Designing an antibody Fv against a Pseudomonas rhodanese-like domain

This site poses a problem of mixed charge. Aspartates lie among arginines and lysines, with histidine and tryptophan rings nearby, so a charged side chain that suits one neighbor may repel the next. The target is a rhodanese-like domain-containing protein from an unclassified Pseudomonas, possibly just one domain of it. All structures and binding outcomes here are computed predictions, not laboratory measurements.

Target sequence: MTALWSETALQLIDVRDGHDHLTLSLGGINIPWRELPQRLAETVAGVETVVYCKSGIRSLKALRAISTAVGERRCRSLTGGLDAYVAAGCQERLRRAEVGQ

Starting Fv: VH: QVQLQQSGPELEKPGASVKISCKASGYTFTSSYMNWVKQSHGKSLEWIGLIYPGNGRTSYNQKFRGKATLTVDKSSSTAYMDLLSLTSEDSAVYFCARSESSESPLAYWGSGTPVTVSS VL: DIELTQSPAIMSASPGEKVTMTCSASSSVLLIHWYQQKSGTSPKRWIYDDSKLASGVPGRFSGSGSGNSYSLTISSVEAEDDATYYCQQTDDSPRTFGSGTKVEIK

Co-folded model of the target and the binder:
Amino acid sequence: MTALWSETALQLIDVRDGHDHLTLSLGGINIPWRELPQRLAETVAGVETVVYCKSGIRSLKALRAISTAVGERRCRSLTGGLDAYVAAGCQERLRRAEVGQ
Amino acid sequence: QVQLQQSGPELEKPGASVKISCKASGYTFTSSYMNWVKQSHGKSLEWIGLIYPGNGRTSYNQKFRGKATLTVDKSSSTAYMDLLSLTSEDSAVYFCARSESSESPLAYWGSGTPVTVSS
Amino acid sequence: DIELTQSPAIMSASPGEKVTMTCSASSSVLLIHWYQQKSGTSPKRWIYDDSKLASGVPGRFSGSGSGNSYSLTISSVEAEDDATYYCQQTDDSPRTFGSGTKVEIK
């Protein structure tokens, strides 16, 4: 939640399946959590990084499971995930694939 | 009150095709994933694939590519699965099941459609 | 594919006994879901996200585990718990289920 108030110096990584990313997301790059250790080159080093999922449970577990691979990178998990962002009424980062688009 | 009403039992010959339906009610059909699951008699469950009715996108278990095709009719809130080129190994009960996301558990299940393929 | 191995395949229990069944994953997963299926019926979501009980599930059920080892425990079995229990992972494609643990209440 609070990480999203810091707009331009922040890198978002959606660690969910790509189908969910295309349906509704907070933007950023979509890298399913299992692939992230091998795909770190697609991310920007030295920038504060927030990983997120639907509820925050998977992204927190994912960050802990891959902590060795991410090393000294500044990575956090978004507390409450996409669900909490939507519940708070925030809209600025929402990316949505609508019915009939 | 979410309900998934599946079409009735099918008896087919090898080489035939069958189309199974799953009519959804009690929720917004286009905003959840519809999954399909095979249960062979006396065996474990196999995930066949899913479809998101809102955009028609599918994901298949590689084992079922070329065997199963998932479609939807948004106007009737009905999901379909076509099984092609039936063999006796396709004899099973087939379930539709709703999940909120592609990584979510299968929260609501249909009653199942038995398919029997006899020689 | 992530293979889920459930153990034991079949177990018997008397009312009031504690039972524990396991689900082992061939690769680490973040979450495991559990389904209950009674003979002739559809599976029901039972425990999800490792330890959350679905609506209407009795409190005698619990789930735990992490990584590649998960378990479902019934603290004091009742006759209505006679069913087959399946674990599932949804971390990776294809989604996979365990082979099931059949619990028979005498």

HC and LC denote the binder's heavy and light chains, each numbered sequentially rather than by an antibody scheme. Each step mutates the reference, meaning the best design so far, and is compared with it.

Step 1. Is the Fv a worse binder with HC p.Glu103Tyr and LC p.Asp92Ile? Result: Yes, it is predicted to bind far worse. In the reference, Glu103 of CDR-H3 lies against target Arg16, Asp17 and Arg58, hydrogen bonding to the latter two, while Asp92 of CDR-L3 forms a salt bridge with target Arg34. The mutant cannot be placed reliably. Removing acids beside arginines may be costly, but neither mutation can be blamed individually. Both are dropped.

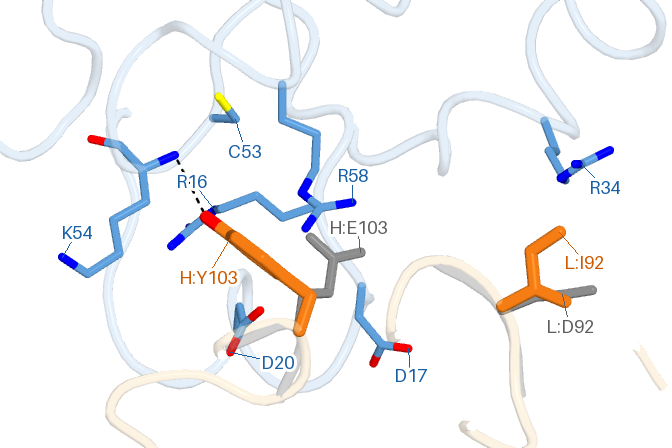
HC p.Glu103Tyr and LC p.Asp92Ile near target Arg16, Asp17, Arg34 and Arg58, with old side chains gray, new ones orange and target residues blue. Here and below, any dashes link polar atoms that lie close in one sampled model; a bond that most other predictions lack is treated as absent in the text.

Step 2. Does the Fv bind better with HC p.Ser102Val and LC p.Asp91Gln? Result: No, predicted binding is far worse. Ser102 of CDR-H3 hydrogen bonds to target Asp20 through both backbone and side chain, and Asp91 of CDR-L3 pairs with target Arg58. Valine lacks the hydroxyl and glutamine the charge, but with no dependable model of the mutant complex, the cause stays open. Neither is kept.

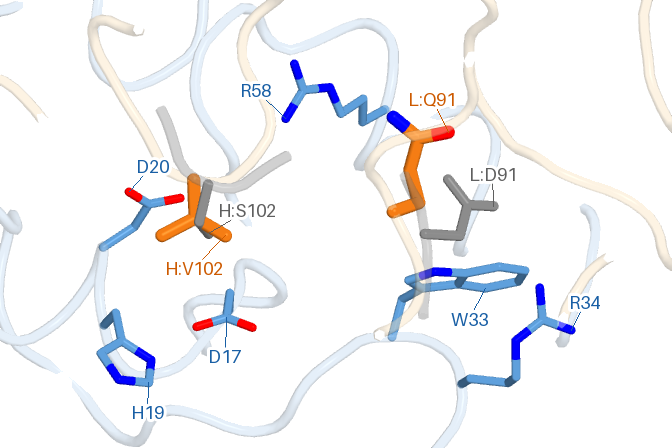
HC p.Ser102Val and LC p.Asp91Gln with target Asp20, Arg34 and Arg58.

Step 3. How does HC p.Arg57Tyr alter the interaction? Result: The predicted interaction is enhanced. Arg57 of CDR-H2 rests against target Leu22, whereas tyrosine meets target His19. HC Tyr52 also gains contact with His19, HC Ser59 loses it, and HC Tyr33 shifts its hydrogen bond from that residue's backbone to its side chain. Aromatic rings gathered around the histidine plausibly explain the gain. This becomes the reference.

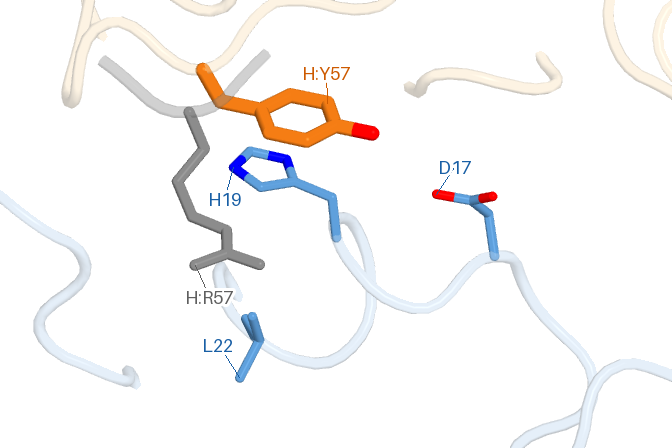
HC p.Arg57Tyr beside target His19 and Leu22.

Step 4. Does HC p.Ser104Phe help or hurt? Result: It hurts predicted binding. Ser104 of CDR-H3 only grazes target Lys54, while phenylalanine lies against it, and HC Glu103 gains contacts, including a salt bridge to target Arg58. These additions do not explain the decline. Serine stays.

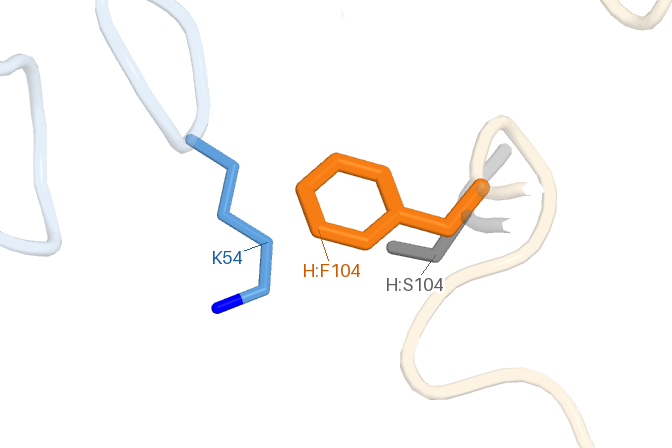
HC p.Ser104Phe next to target Lys54.

Step 5. Is HC p.Tyr57His a gain, a loss or neutral? Result: A predicted loss. The smaller CDR-H2 ring scarcely reaches target His19. HC Tyr52 loses its contact there too, and HC Tyr33 returns to bonding with the backbone. This reversal of step 3 suggests that tyrosine's size helps organize the cluster, so Tyr57 remains.

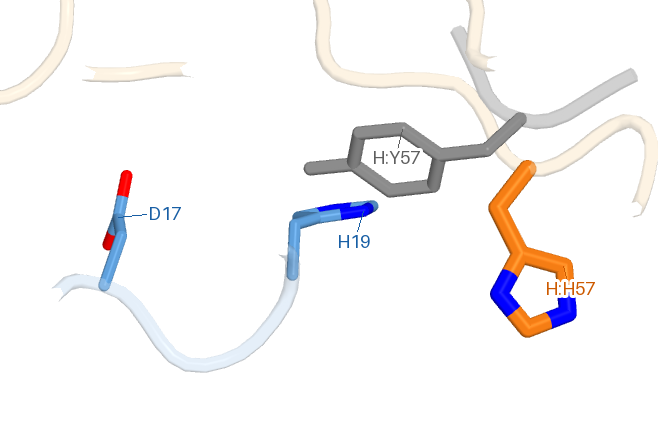
HC p.Tyr57His with target Asp17 and His19.

Step 6. What is the call on HC p.Ser101Arg: keep, cut or indifferent? Result: Cut; predicted binding worsens greatly. Ser101 of CDR-H3 sits against target Lys54, and the arginine variant yields no trustworthy arrangement. A long cation may be repelled by Lys54 and nearby target Arg16.

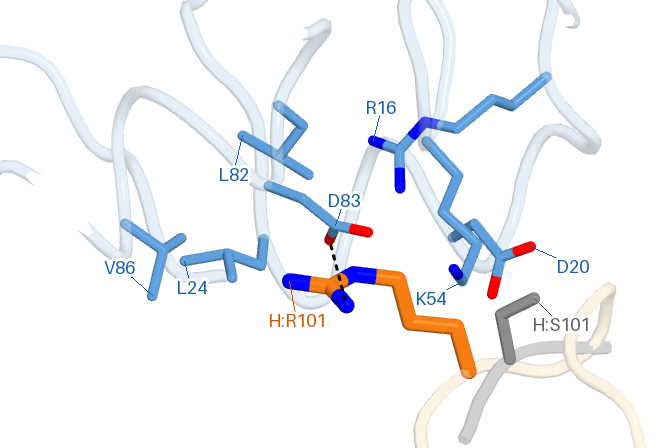
HC p.Ser101Arg amid target Arg16, Asp20, Lys54 and Asp83.

Step 7. Is the Fv a worse binder after HC p.Tyr33Arg? Result: No, it is expected to bind about the same. Tyr33 of CDR-H1 touches and hydrogen bonds to target His19 and Asp20. Arginine still touches His19, forms a salt bridge with Asp20 and hydrogen bonds to target Thr23, while HC Asn55 loses its bond to His19. The exchanges appear to balance, and the reference keeps tyrosine.

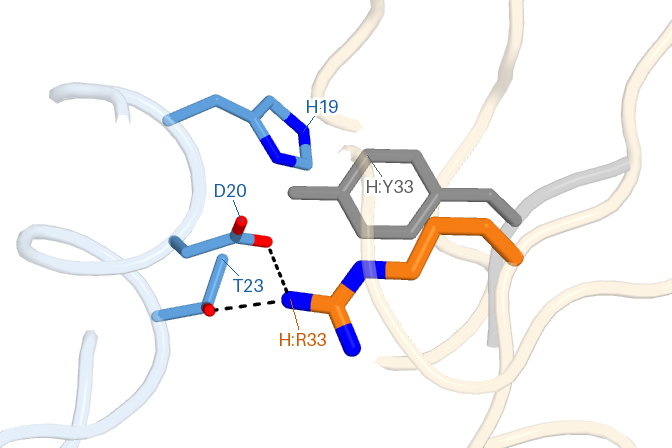
HC p.Tyr33Arg facing target His19, Asp20 and Thr23.

Step 8. Does the Fv bind better with LC p.Asp50Pro? Result: No, worse in the prediction. Asp50 of CDR-L2 forms a salt bridge with target Lys61, whereas proline makes no lasting contact. The backbone hydrogen bond from LC Leu30 to Lys61 also disappears. Releasing this lysine is the likely cost, though proline may also strain the loop. Asp50 stays.

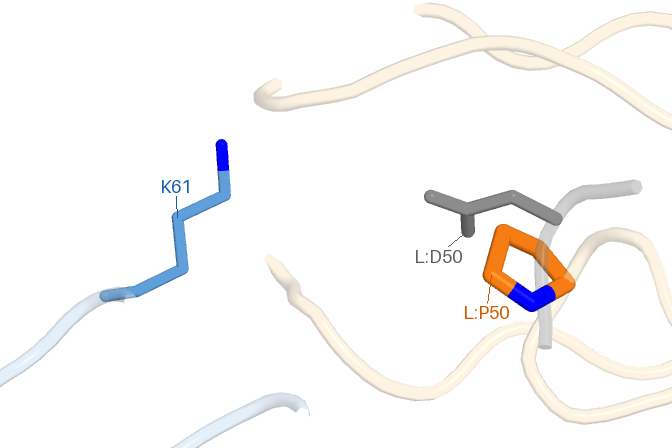
LC p.Asp50Pro opposite target Lys61.

Step 9. What does HC p.Ser102Thr do to the interaction? Result: It enhances the modelled interaction. Threonine preserves serine's backbone and side-chain hydrogen bonds to target Asp20 and adds close contact with target Asp17 and Asp20. Its extra methyl group probably fills space at this CDR-H3 position without sacrificing the hydroxyl. The reference now carries Thr102.

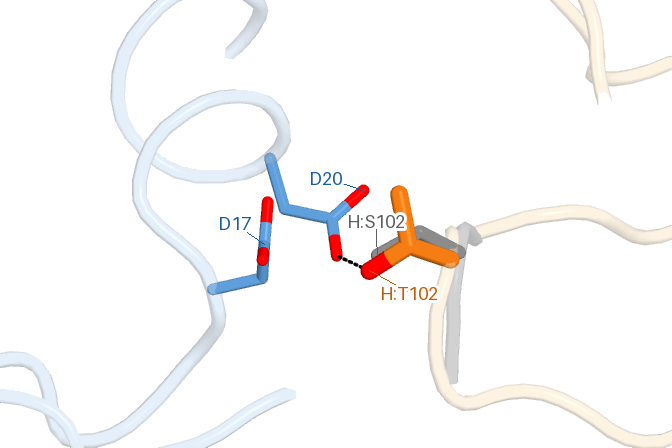
HC p.Ser102Thr alongside target Asp17 and Asp20.

Step 10. Does HC p.Glu100Tyr help or hurt? Result: It is predicted to hurt. Glu100 of CDR-H3 lies along target Lys54 and forms a salt bridge with it, while tyrosine only brushes the lysine. The neutral ring apparently replaces neither the charge pairing nor the fit. Glu100 is retained.

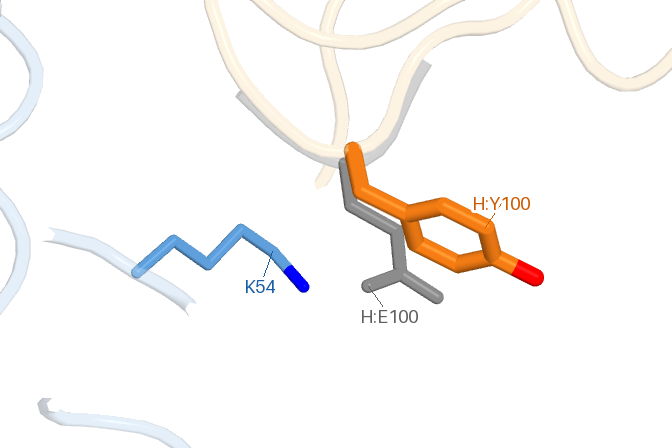
HC p.Glu100Tyr near target Lys54.

Step 11. Should HC p.Ser101Glu be labelled gain, loss or neutral? Result: A computed gain. Glutamate keeps serine's contact with target Lys54 and adds a salt bridge to target Arg16, although it also presses against the like-charged target Asp20. HC Glu103 gains a salt bridge to target Arg58, while LC Asp92 loses its own to target Arg34. Together with step 6, this suggests that positive charge dominates around this CDR-H3 position. Glu101 enters the reference.

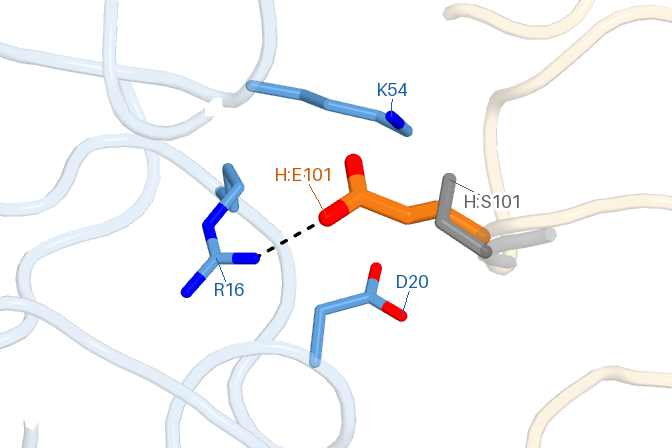
HC p.Ser101Glu among target Arg16, Asp20 and Lys54.

Step 12. Keep, cut or indifferent on HC p.Asn55Ser? Result: Indifferent; predicted binding is essentially flat. Asparagine and serine both hydrogen bond to target His19 from CDR-H2, so either small polar side chain seems adequate. Asn55 stays.

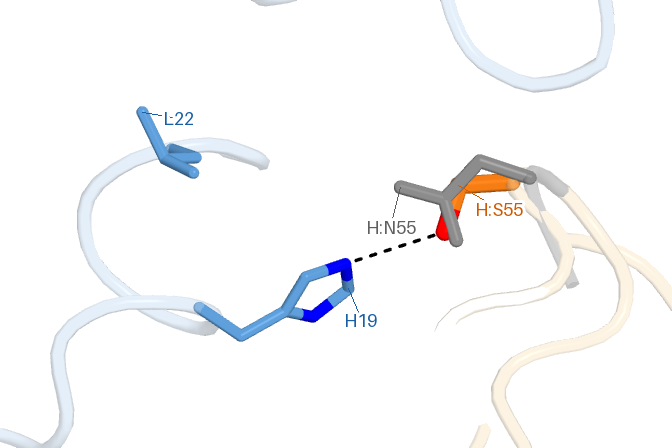
HC p.Asn55Ser with target His19 and Leu22.

Step 13. Is the Fv a worse binder with HC p.Thr102Gly and LC p.Asp92Ser? Result: Yes, its predicted binding is worse. Glycine retains the backbone hydrogen bond to target Asp20 but loses threonine's side-chain bond and its snug fit against target Asp17 and Asp20. HC Glu103 now sits close to both acids. At LC position 92, aspartate and serine alike only skim target Arg34. The contacts point toward glycine, though this pair cannot establish that. Both are discarded.

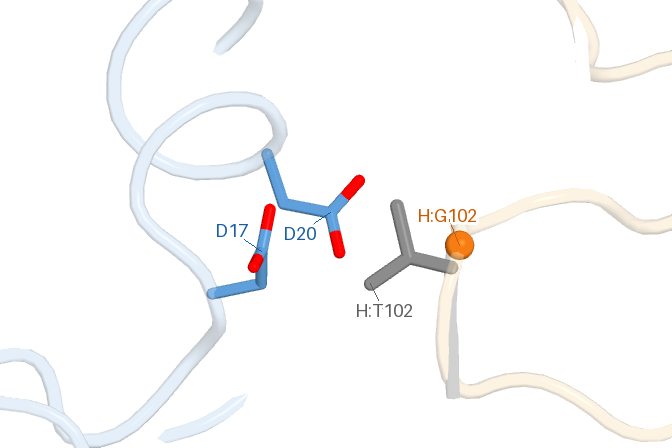
HC p.Thr102Gly, from the double mutant, with target Asp17 and Asp20.

Step 14. Does the Fv bind better with HC p.Thr102Gly alone? Result: No, it is predicted to bind worse. Again only the backbone bond to target Asp20 survives at this position. HC Glu103 approaches target Asp17 and loses its salt bridge to target Arg58. Glycine is thus enough to cause a decline, perhaps because threonine both grips the aspartates and steadies CDR-H3. Thr102 remains.

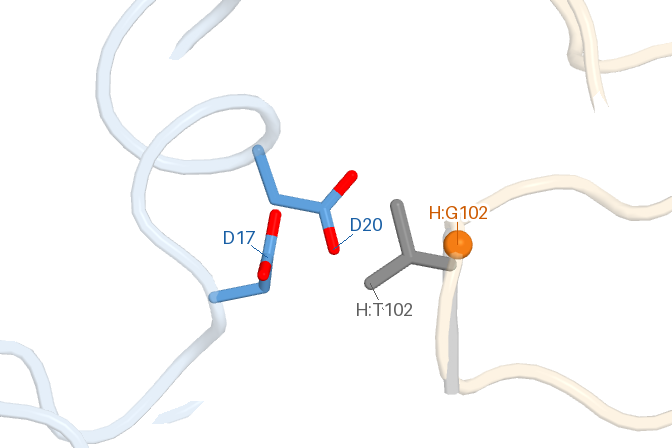
HC p.Thr102Gly alone, beside target Asp17 and Asp20.

Step 15. How do LC p.Leu30Asn and LC p.Asp91Ser alter the interaction? Result: They enhance it in the prediction. In CDR-L1, Asn30 keeps leucine's contacts with target Trp33 and Arg58 and its backbone hydrogen bond to target Lys61, but no longer nestles against Lys61 or target Ala62. In CDR-L3, Ser91 gives up aspartate's salt bridges to target Arg34 and Arg58 and touches Trp33 instead. HC Glu101 now pairs with Arg58, which may compensate. The contacts do not clearly explain the gain, and neither mutation can be credited alone. Both are kept.

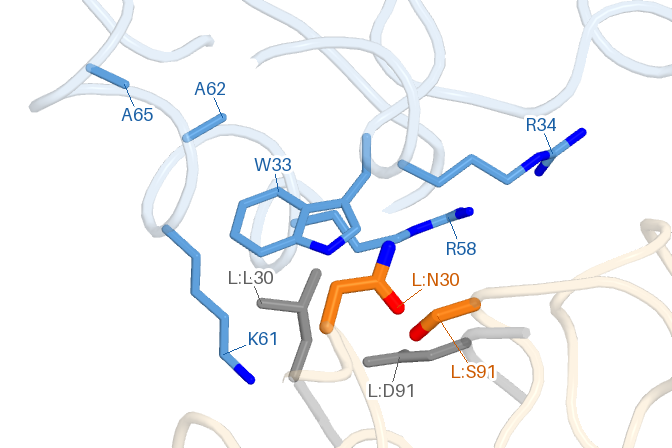
LC p.Leu30Asn and LC p.Asp91Ser with target Trp33, Arg34, Arg58 and Lys61.

The best design overall combines HC p.Arg57Tyr, p.Ser101Glu and p.Ser102Thr with LC p.Leu30Asn and p.Asp91Ser. It is predicted to bind far better than the starting Fv, and its interface is modelled with confidence.

Final Fv: VH: QVQLQQSGPELEKPGASVKISCKASGYTFTSSYMNWVKQSHGKSLEWIGLIYPGNGYTSYNQKFRGKATLTVDKSSSTAYMDLLSLTSEDSAVYFCARSEETESPLAYWGSGTPVTVSS VL: DIELTQSPAIMSASPGEKVTMTCSASSSVNLIHWYQQKSGTSPKRWIYDDSKLASGVPGRFSGSGSGNSYSLTISSVEAEDDATYYCQQTSDSPRTFGSGTKVEIK

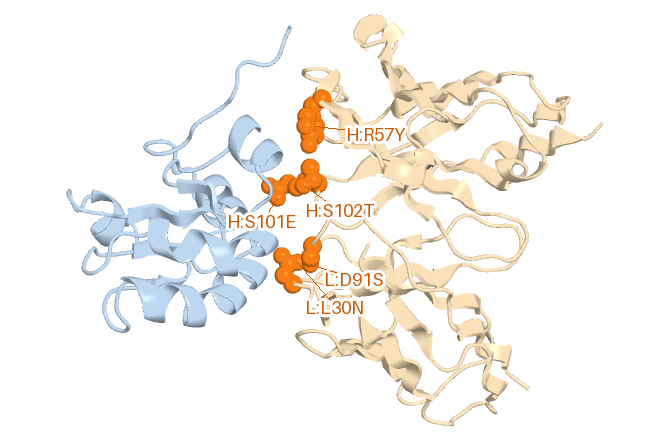
The whole final complex, with the target pale blue, the binder pale orange and side chains that differ from the start as orange spheres.

What does this target want from a binder? The predictions favor an acidic CDR-H3, with HC Glu100, Glu101 and Glu103 meeting target Lys54, Arg16 and Arg58. Between them, HC position 102 does best as threonine, offering a hydroxyl to target Asp20 and a close fit against target Asp17. Around target His19, they favor tyrosine at HC position 57 alongside Tyr52 and Tyr33, with a small polar residue at 55; arginine is tolerated at 33. On the light chain, they favor Asp50 opposite target Lys61, and Asn30 together with Ser91 against target Trp33.

The predictions argue against arginine at HC position 101, glycine at 102, histidine at 57, the aromatic replacements tried at 100 and 104, and proline at LC position 50. They also disfavor the paired mutations of steps 1 and 2, whose individual effects remain unknown.